# Editing an antibody Fv against Coenzyme PQQ synthesis protein D

The site considered here, on Coenzyme PQQ synthesis protein D from Intestinibacter bartlettii, sets a small hydrophobic patch among acidic side chains and exposed backbone. A binder has to cover the nonpolar surface while compensating nearby polar groups for the water they lose. All structures and binding effects described below were predicted by computation, and none was measured.

Target sequence: MWFNVIMKIKSGYIFRNIADQPMVIPVSDRIADFNGIISLNEAGAFLWRLLEPGAERDELISALLGEYDLSRTDAEKDVDDFIKILSERNVLENQ

Starting Fv sequence: VH: QVQLQQSRAELARPGASVKMSCKASGYTSTIYYMQWVKQRPGQALEWIGYILMALGIPKNNQKFKDKATLTADKSSSTAYMQLSSLTSDDSAVYYCARTDYRGHYWGQGTTLTVSS VL: DIVLTQSPAILSVTPGDSVSLSCRASQSVSERLHWYQQRSHESPRLLITYATTLASGIPSRFSGNGSGTDFTLNINSVETEDFGMYFCQQLSRGPRTFGGGTKLEIK

The predicted pose of the binder on its target:
């Protein structure tokens, strides 16, 4: 049986635009488990903001298709690549 | 099971403003775009713009930038469109719609009549 | 703005005929094109997404093809409920313009 996984950013990360560069900065308890500041491109910042309260993979793909002039294949790849980076950095809550 | 319920028909005078609503039901997520579309009688559809409900970020057709203001209240799953400085050319049926991976949904339309 | 030109403007057919409706874009929209049906006095109904994908609940007699600038909606064996207006819409960034429509009417 198929079901959608909701992915959500862990608490303790602050999103900031610094000199027009989107960045994610760990605070509080996250300083110890973080590889430094994550710099995001514009699409990454868009996806990060959607992931903060929680989102499904297909919701993120649909949002990219609505925001940018992308093929479905490119949007799927961009979302999956982004999720992989976030998972490798341990910034997603386990669900 | 998603339904879009639009506000009732409006009768307005030239120069006035109206604000119409589109409420989505059957959902818990706000990660979708609500589109607004104008259709004058016997005419083609005109795209007014959309708003990303989760972030409240609108994108307007430049043709409508001074005419239509799109807003969202994500807590009630309701999108709003305000039309300002009304003229007889604004008399039309206005639809809200969303199309995403869950499906395709159009509201029933709100008729605006602008008469002097 | 991307202009979508639909042809023919009016298509008169007998139930059971198979037809093709054309939508041409003034510049490439890749695959980002939807097809809608609108019966008289009703809201539009999505038929085809992204040029070729049949929307949920739409009969298999409808199909779409094309990419770039030239798109076709096919109706195999027209039924009486299929008469009405058909619109294409492009979804490139910027205004998501609609075509002028093709009226499918009974001969």

Numbering is sequential along each chain. Initially, the heavy chain covered target Phe46, Leu50 and much of the stretch from Ala55 to Glu67, while the light chain met target residues from Leu65 to Leu70. Each design was built on and compared with the reference, the best design up to that point.

## 1. Light-chain S92N

Carrying light-chain S92N, the modelled complex appeared far less stable than the reference, and the edit was dropped. In CDR-L3, serine and asparagine alike only grazed target Asp69. Nearby, light-chain Arg96 lost its hydrogen bond to the target Gly66 backbone, suggesting an indirect cost.

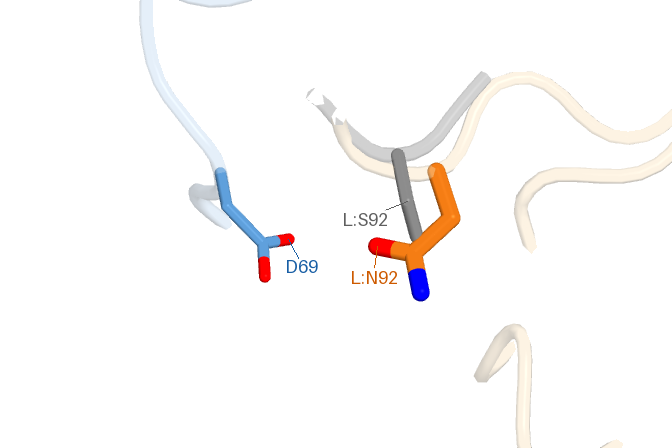
Light-chain S92N beside target Asp69, with the old side chain gray, the new one orange and the target blue. Dashes in these pictures mark polar contacts in a single prediction; the text counts only contacts that most of the models share.

## 2. Heavy-chain I31V

Set against the reference, the heavy-chain I31V variant was far inferior in predicted binding and was discarded. Ile31, in CDR-H1, had rested against target Leu50, Ala55 and Glu59. Valine, one carbon smaller, may fill that space less well, but the variant could not be placed reliably enough to tell.

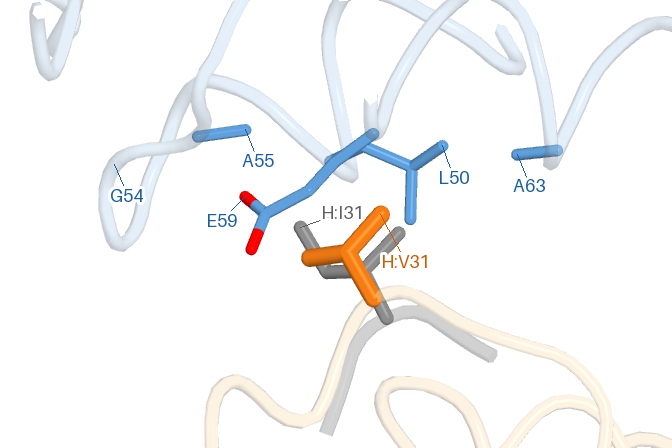
Heavy-chain I31V with target Leu50, Ala55 and Glu59.

## 3. Heavy-chain Y50Q

The heavy-chain Y50Q edit increased predicted affinity, and this design became the reference. Glutamine preserved the hydrogen bond from this CDR-H2 position to the target Gly66 backbone, and heavy-chain Lys59 gained one to the target Glu67 backbone. Replacing the bulky ring may have let neighbouring groups settle more favorably.

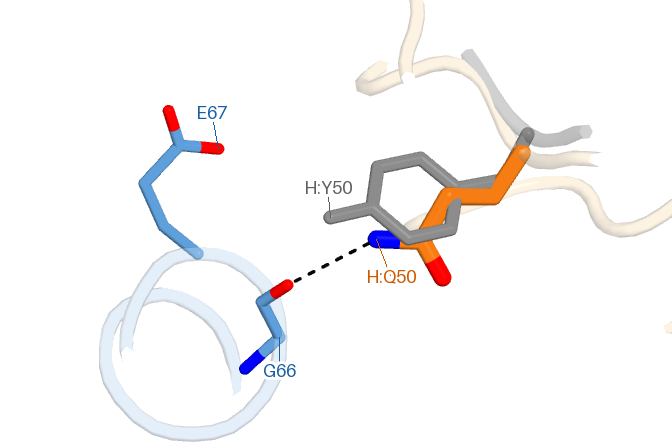
Heavy-chain Y50Q with target Gly66 and Glu67.

## 4. Heavy-chain Y33M

With heavy-chain Y33M in place, the Fv was expected to bind about as well as the reference, which was retained. Methionine kept the CDR-H1 contacts with target Ala63, Gly66 and Glu67 but gave up tyrosine's hydrogen bonds to Glu67. Heavy-chain Ile57 also gained contact with target Phe46. Nonpolar coverage seemed sufficient to offset the missing bonds.

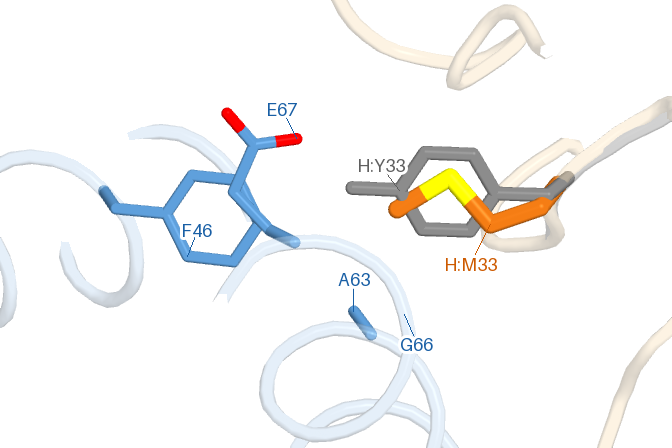
Heavy-chain Y33M with target Phe46, Ala63, Gly66 and Glu67.

## 5. Heavy-chain I31V/Y101H and light-chain S92T/R96E

Carrying heavy-chain I31V/Y101H and light-chain S92T/R96E, the computed complex appeared much less stable, and the set was rejected. Heavy-chain Val31 no longer reached target Ala55, whereas His101 in CDR-H3 kept tyrosine's contacts and added a backbone hydrogen bond to target Ser62.

In the light chain, Thr92 lacked the hydrogen bond to target Asp69 that Ser92 made in this reference, and Glu96 lacked arginine's bond to the target Gly66 backbone. A carboxylate cannot donate to a backbone carbonyl, which may have contributed, although no edit's share was isolated.

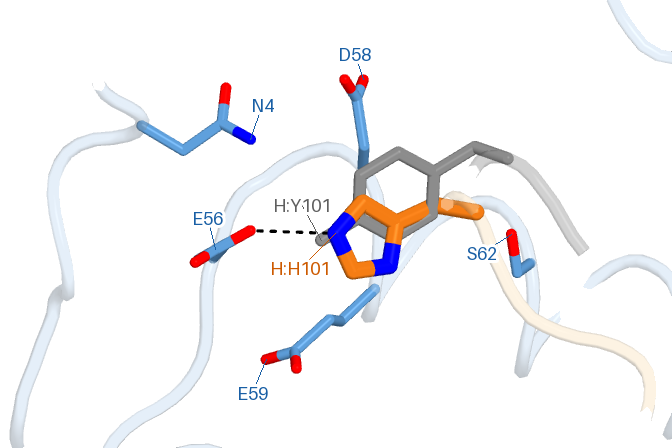
Heavy-chain Y101H with target Glu56, Asp58, Glu59 and Ser62.

## 6. Heavy-chain A54M/D100H/R102N and light-chain R32V

The variant with heavy-chain A54M/D100H/R102N and light-chain R32V was far inferior in predicted binding and was not kept. Its placement on the target was uncertain. In the reference, heavy-chain Ala54 and Asp100 had only brushed the target, but heavy-chain Arg102 formed salt bridges with target Glu56 and Glu59, and light-chain Arg32 hydrogen-bonded to the target backbone at Leu65 and Leu70. Losing these arginines beside an acidic surface was one plausible cause.

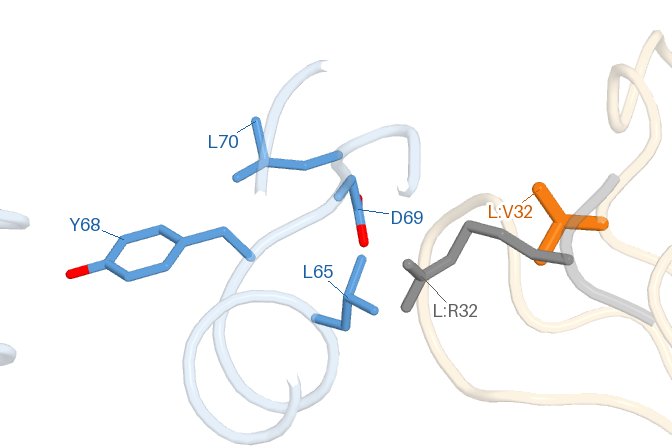
Light-chain R32V with target Leu65, Tyr68, Asp69 and Leu70.

## 7. Heavy-chain R102F

The heavy-chain R102F edit decreased predicted affinity, so the reference stood. Phenylalanine made no lasting contact in place of the salt bridges to target Glu56 and Glu59, and neighbouring heavy-chain Tyr101 lost its hydrogen bond to target Glu56. An uncharged ring was presumably a poor partner for these carboxylates.

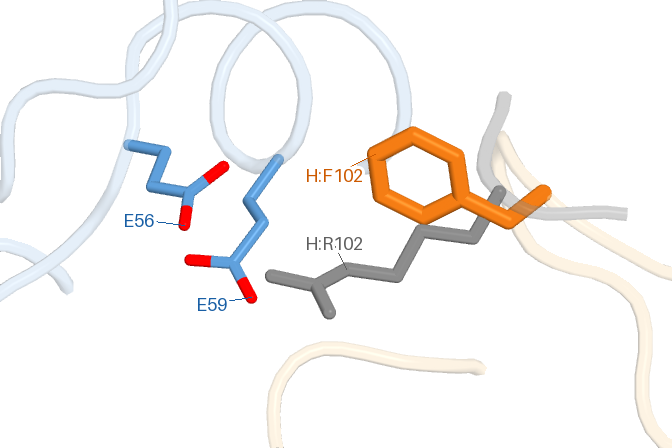
Heavy-chain R102F with target Glu56 and Glu59.

## 8. Heavy-chain I31Y/R102H and light-chain Y50E/S92N

With heavy-chain I31Y/R102H and light-chain Y50E/S92N, the Fv was expected to bind far worse, and the edits were dropped. Heavy-chain Tyr31 added hydrogen bonds to the target backbone at Leu50 and Gly54, but heavy-chain His102 lacked arginine's salt bridges. Light-chain Asn92 lost contact with target Asp69, and light-chain Glu50 remained peripheral.

The Fv also shifted, separating heavy-chain Tyr33 from target Ala63 and heavy-chain Leu55 from target Phe46. The new bonds apparently did not repay the wider disruption.

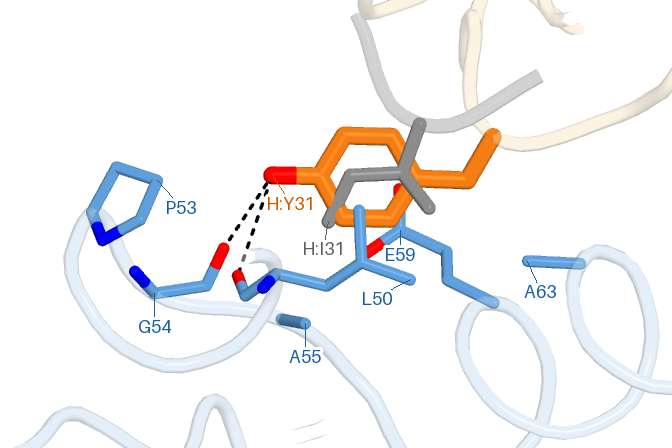
Heavy-chain I31Y with target Leu50, Gly54, Ala55 and Glu59.

## 9. Light-chain S92K

Carrying light-chain S92K, the modelled complex appeared about as stable as the reference, so serine stayed. Lysine lay against target Asp69 and replaced serine's hydrogen bond with a salt bridge. The cost of desolvating and ordering a long, charged side chain may have cancelled the attraction.

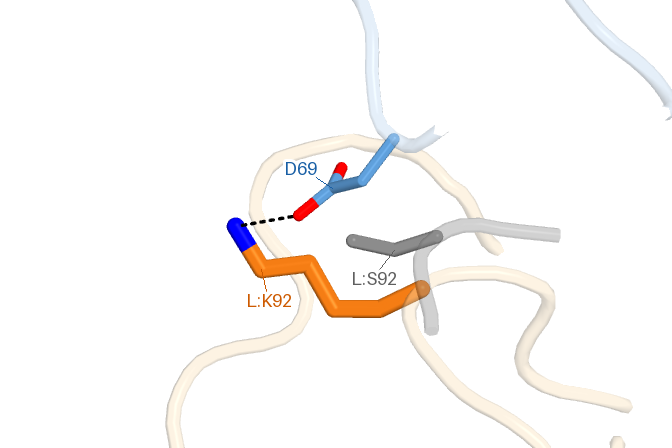
Light-chain S92K with target Asp69.

## 10. Heavy-chain Y33E

Against the reference, the heavy-chain Y33E variant was far inferior in computed binding and was rejected. Glutamate lost the ring's packing against target Ala63, Gly66 and Glu67 and brought a negative charge close to Glu67. Since methionine had been tolerated, repulsion and lost coverage were likelier causes than the missing hydrogen bonds.

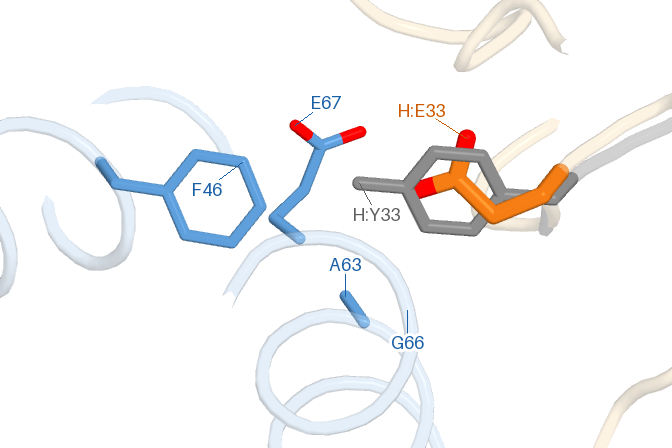
Heavy-chain Y33E with target Ala63, Gly66 and Glu67.

## 11. Heavy-chain Q50N

The heavy-chain Q50N edit left predicted affinity essentially unaltered, and glutamine was retained. The shorter amide no longer reached the target Gly66 backbone, while heavy-chain Lys59 gained a salt bridge with target Glu67. Either these changes balanced or the lost hydrogen bond contributed little.

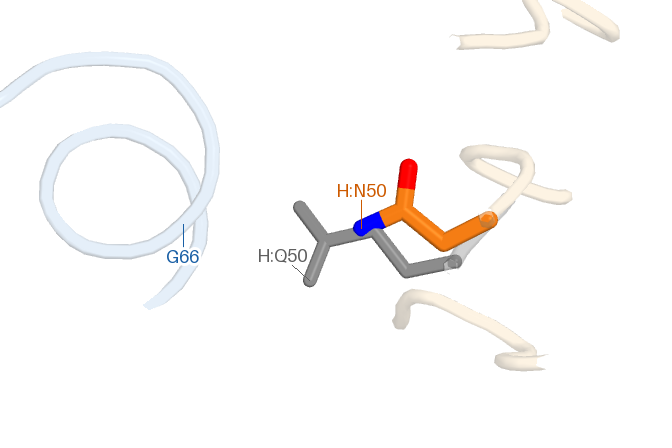
Heavy-chain Q50N with target Gly66.

## 12. Heavy-chain S29F/I31H/Y101K and light-chain S92P

With heavy-chain S29F/I31H/Y101K and light-chain S92P in place, the Fv was predicted to bind much worse, leaving the reference unchanged. Heavy-chain Ser29, Ile31 and Tyr101 had all converged on target Glu59, and light-chain Ser92 had hydrogen-bonded to target Asp69. No dependable bound structure emerged, so the loss could not be traced to particular contacts.

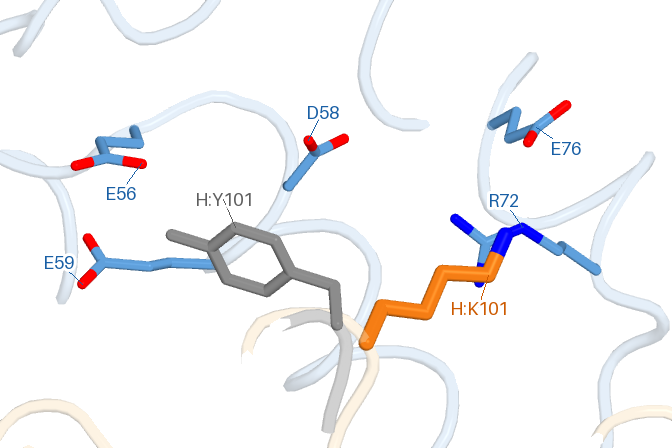
Heavy-chain Y101K, laid onto the earlier design's pose, with target Glu56, Asp58 and Glu59.

## 13. Heavy-chain Y33F

Carrying heavy-chain Y33F, the modelled complex appeared more stable, and this design became the reference. Phenylalanine still covered target Ala63, Gly66 and Glu67, without tyrosine's hydrogen bonds to Glu67. Those bonds may not have repaid the cost of removing the hydroxyl from water, and the rigid ring may have fitted better than flexible methionine.

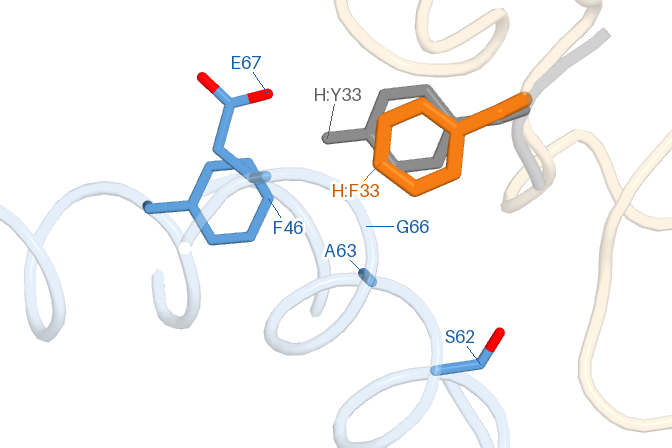
Heavy-chain Y33F with target Ala63, Gly66 and Glu67.

## 14. Heavy-chain G56E/P58I/Y101H and light-chain E31D

The variant with heavy-chain G56E/P58I/Y101H and light-chain E31D was superior in predicted binding and became the reference. Heavy-chain His101 stayed against target Asp58 and Glu59, exchanging tyrosine's hydrogen bond to target Glu56 for one from its own backbone to target Ser62. The other edited positions had no persistent target contact before or after.

Elsewhere, light-chain Arg32 and Ser92 gained contacts with target Asp69, and heavy-chain Lys59 settled against target Glu67, while heavy-chain Arg102 lost its salt bridge to target Glu56. The gain may reflect this redistribution and could not be assigned to one edit.

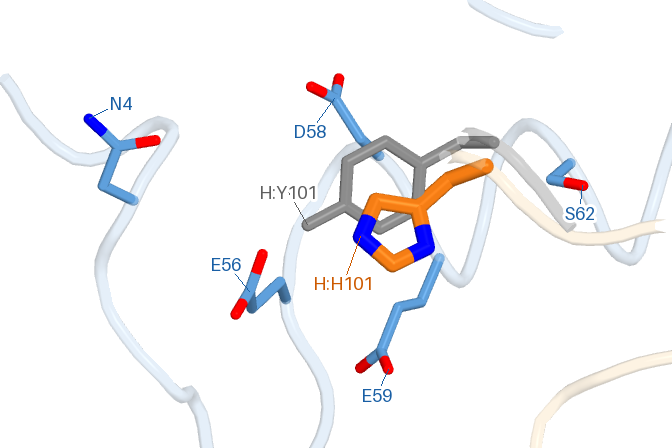
Heavy-chain Y101H with target Glu56, Asp58, Glu59 and Ser62.

## 15. Heavy-chain L55G/H101F and light-chain Y50N/S92D

Together, heavy-chain L55G/H101F and light-chain Y50N/S92D greatly decreased predicted affinity and were discarded. In the heavy chain, Gly55 lost leucine's contacts with target Phe46, Arg49 and Leu50, and Phe101 lacked the backbone bond to target Ser62. Light-chain Asn50 lost only a marginal contact.

Light-chain Asp92 put a like charge near target Asp69 in place of a hydrogen bond, and light-chain Arg32 disengaged from target Asp69 and Leu65. Lost hydrophobic coverage and repulsion could both have contributed, despite renewed salt bridges from heavy-chain Arg102.

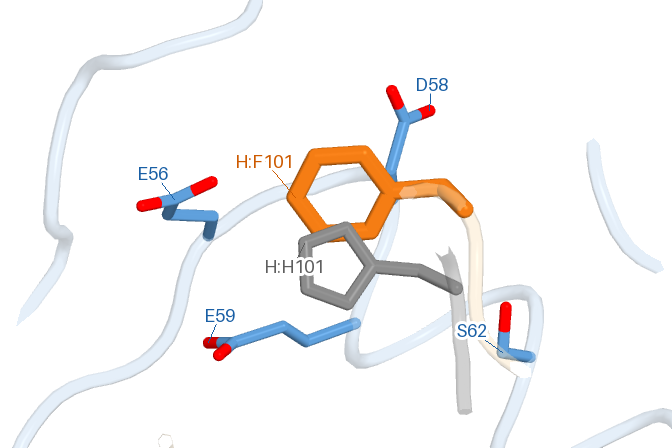
Heavy-chain H101F with target Asp58, Glu59 and Ser62.

## The resulting Fv and the preferences of the site

Design 14 was the best overall and was predicted to bind far better than the starting Fv, with a confidently modelled interface. It carried heavy-chain Y33F/Y50Q/G56E/P58I/Y101H and light-chain E31D.

Final Fv sequence: VH: QVQLQQSRAELARPGASVKMSCKASGYTSTIYFMQWVKQRPGQALEWIGQILMALEIIKNNQKFKDKATLTADKSSSTAYMQLSSLTSDDSAVYYCARTDHRGHYWGQGTTLTVSS VL: DIVLTQSPAILSVTPGDSVSLSCRASQSVSDRLHWYQQRSHESPRLLITYATTLASGIPSRFSGNGSGTDFTLNINSVETEDFGMYFCQQLSRGPRTFGGGTKLEIK

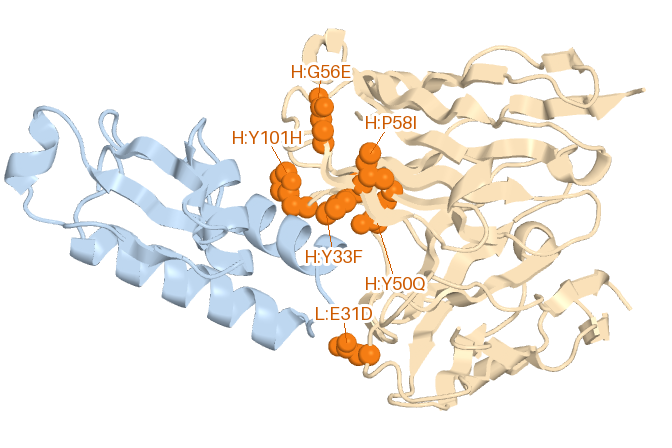
The final complex, with the target pale blue, the Fv pale orange and the side chains that differ from the start as orange spheres.

In the heavy chain, the predictions favored closely fitting nonpolar side chains: Ile31 against target Leu50 and Ala55, and Phe33 over target Ala63, Gly66 and Glu67. Heavy-chain Leu52, Leu55 and Ile57 covered target Phe46, though none was tested alone. An amide was preferred to tyrosine at heavy-chain position 50, and arginine to phenylalanine at 102, although its salt bridges were not a steady feature of the final interface. Heavy-chain His101 was supported only in combination.

In the light chain, the favored designs kept hydrogen-bond donors, with Arg32 and Arg96 facing the target backbone and Ser92 facing target Asp69. Lysine was tolerated in place of that serine, but asparagine was not. Overall, the predictions argued against trimming the hydrophobic contacts, removing interface arginines, or placing carboxylates beside target Glu67 and, less certainly, Asp69.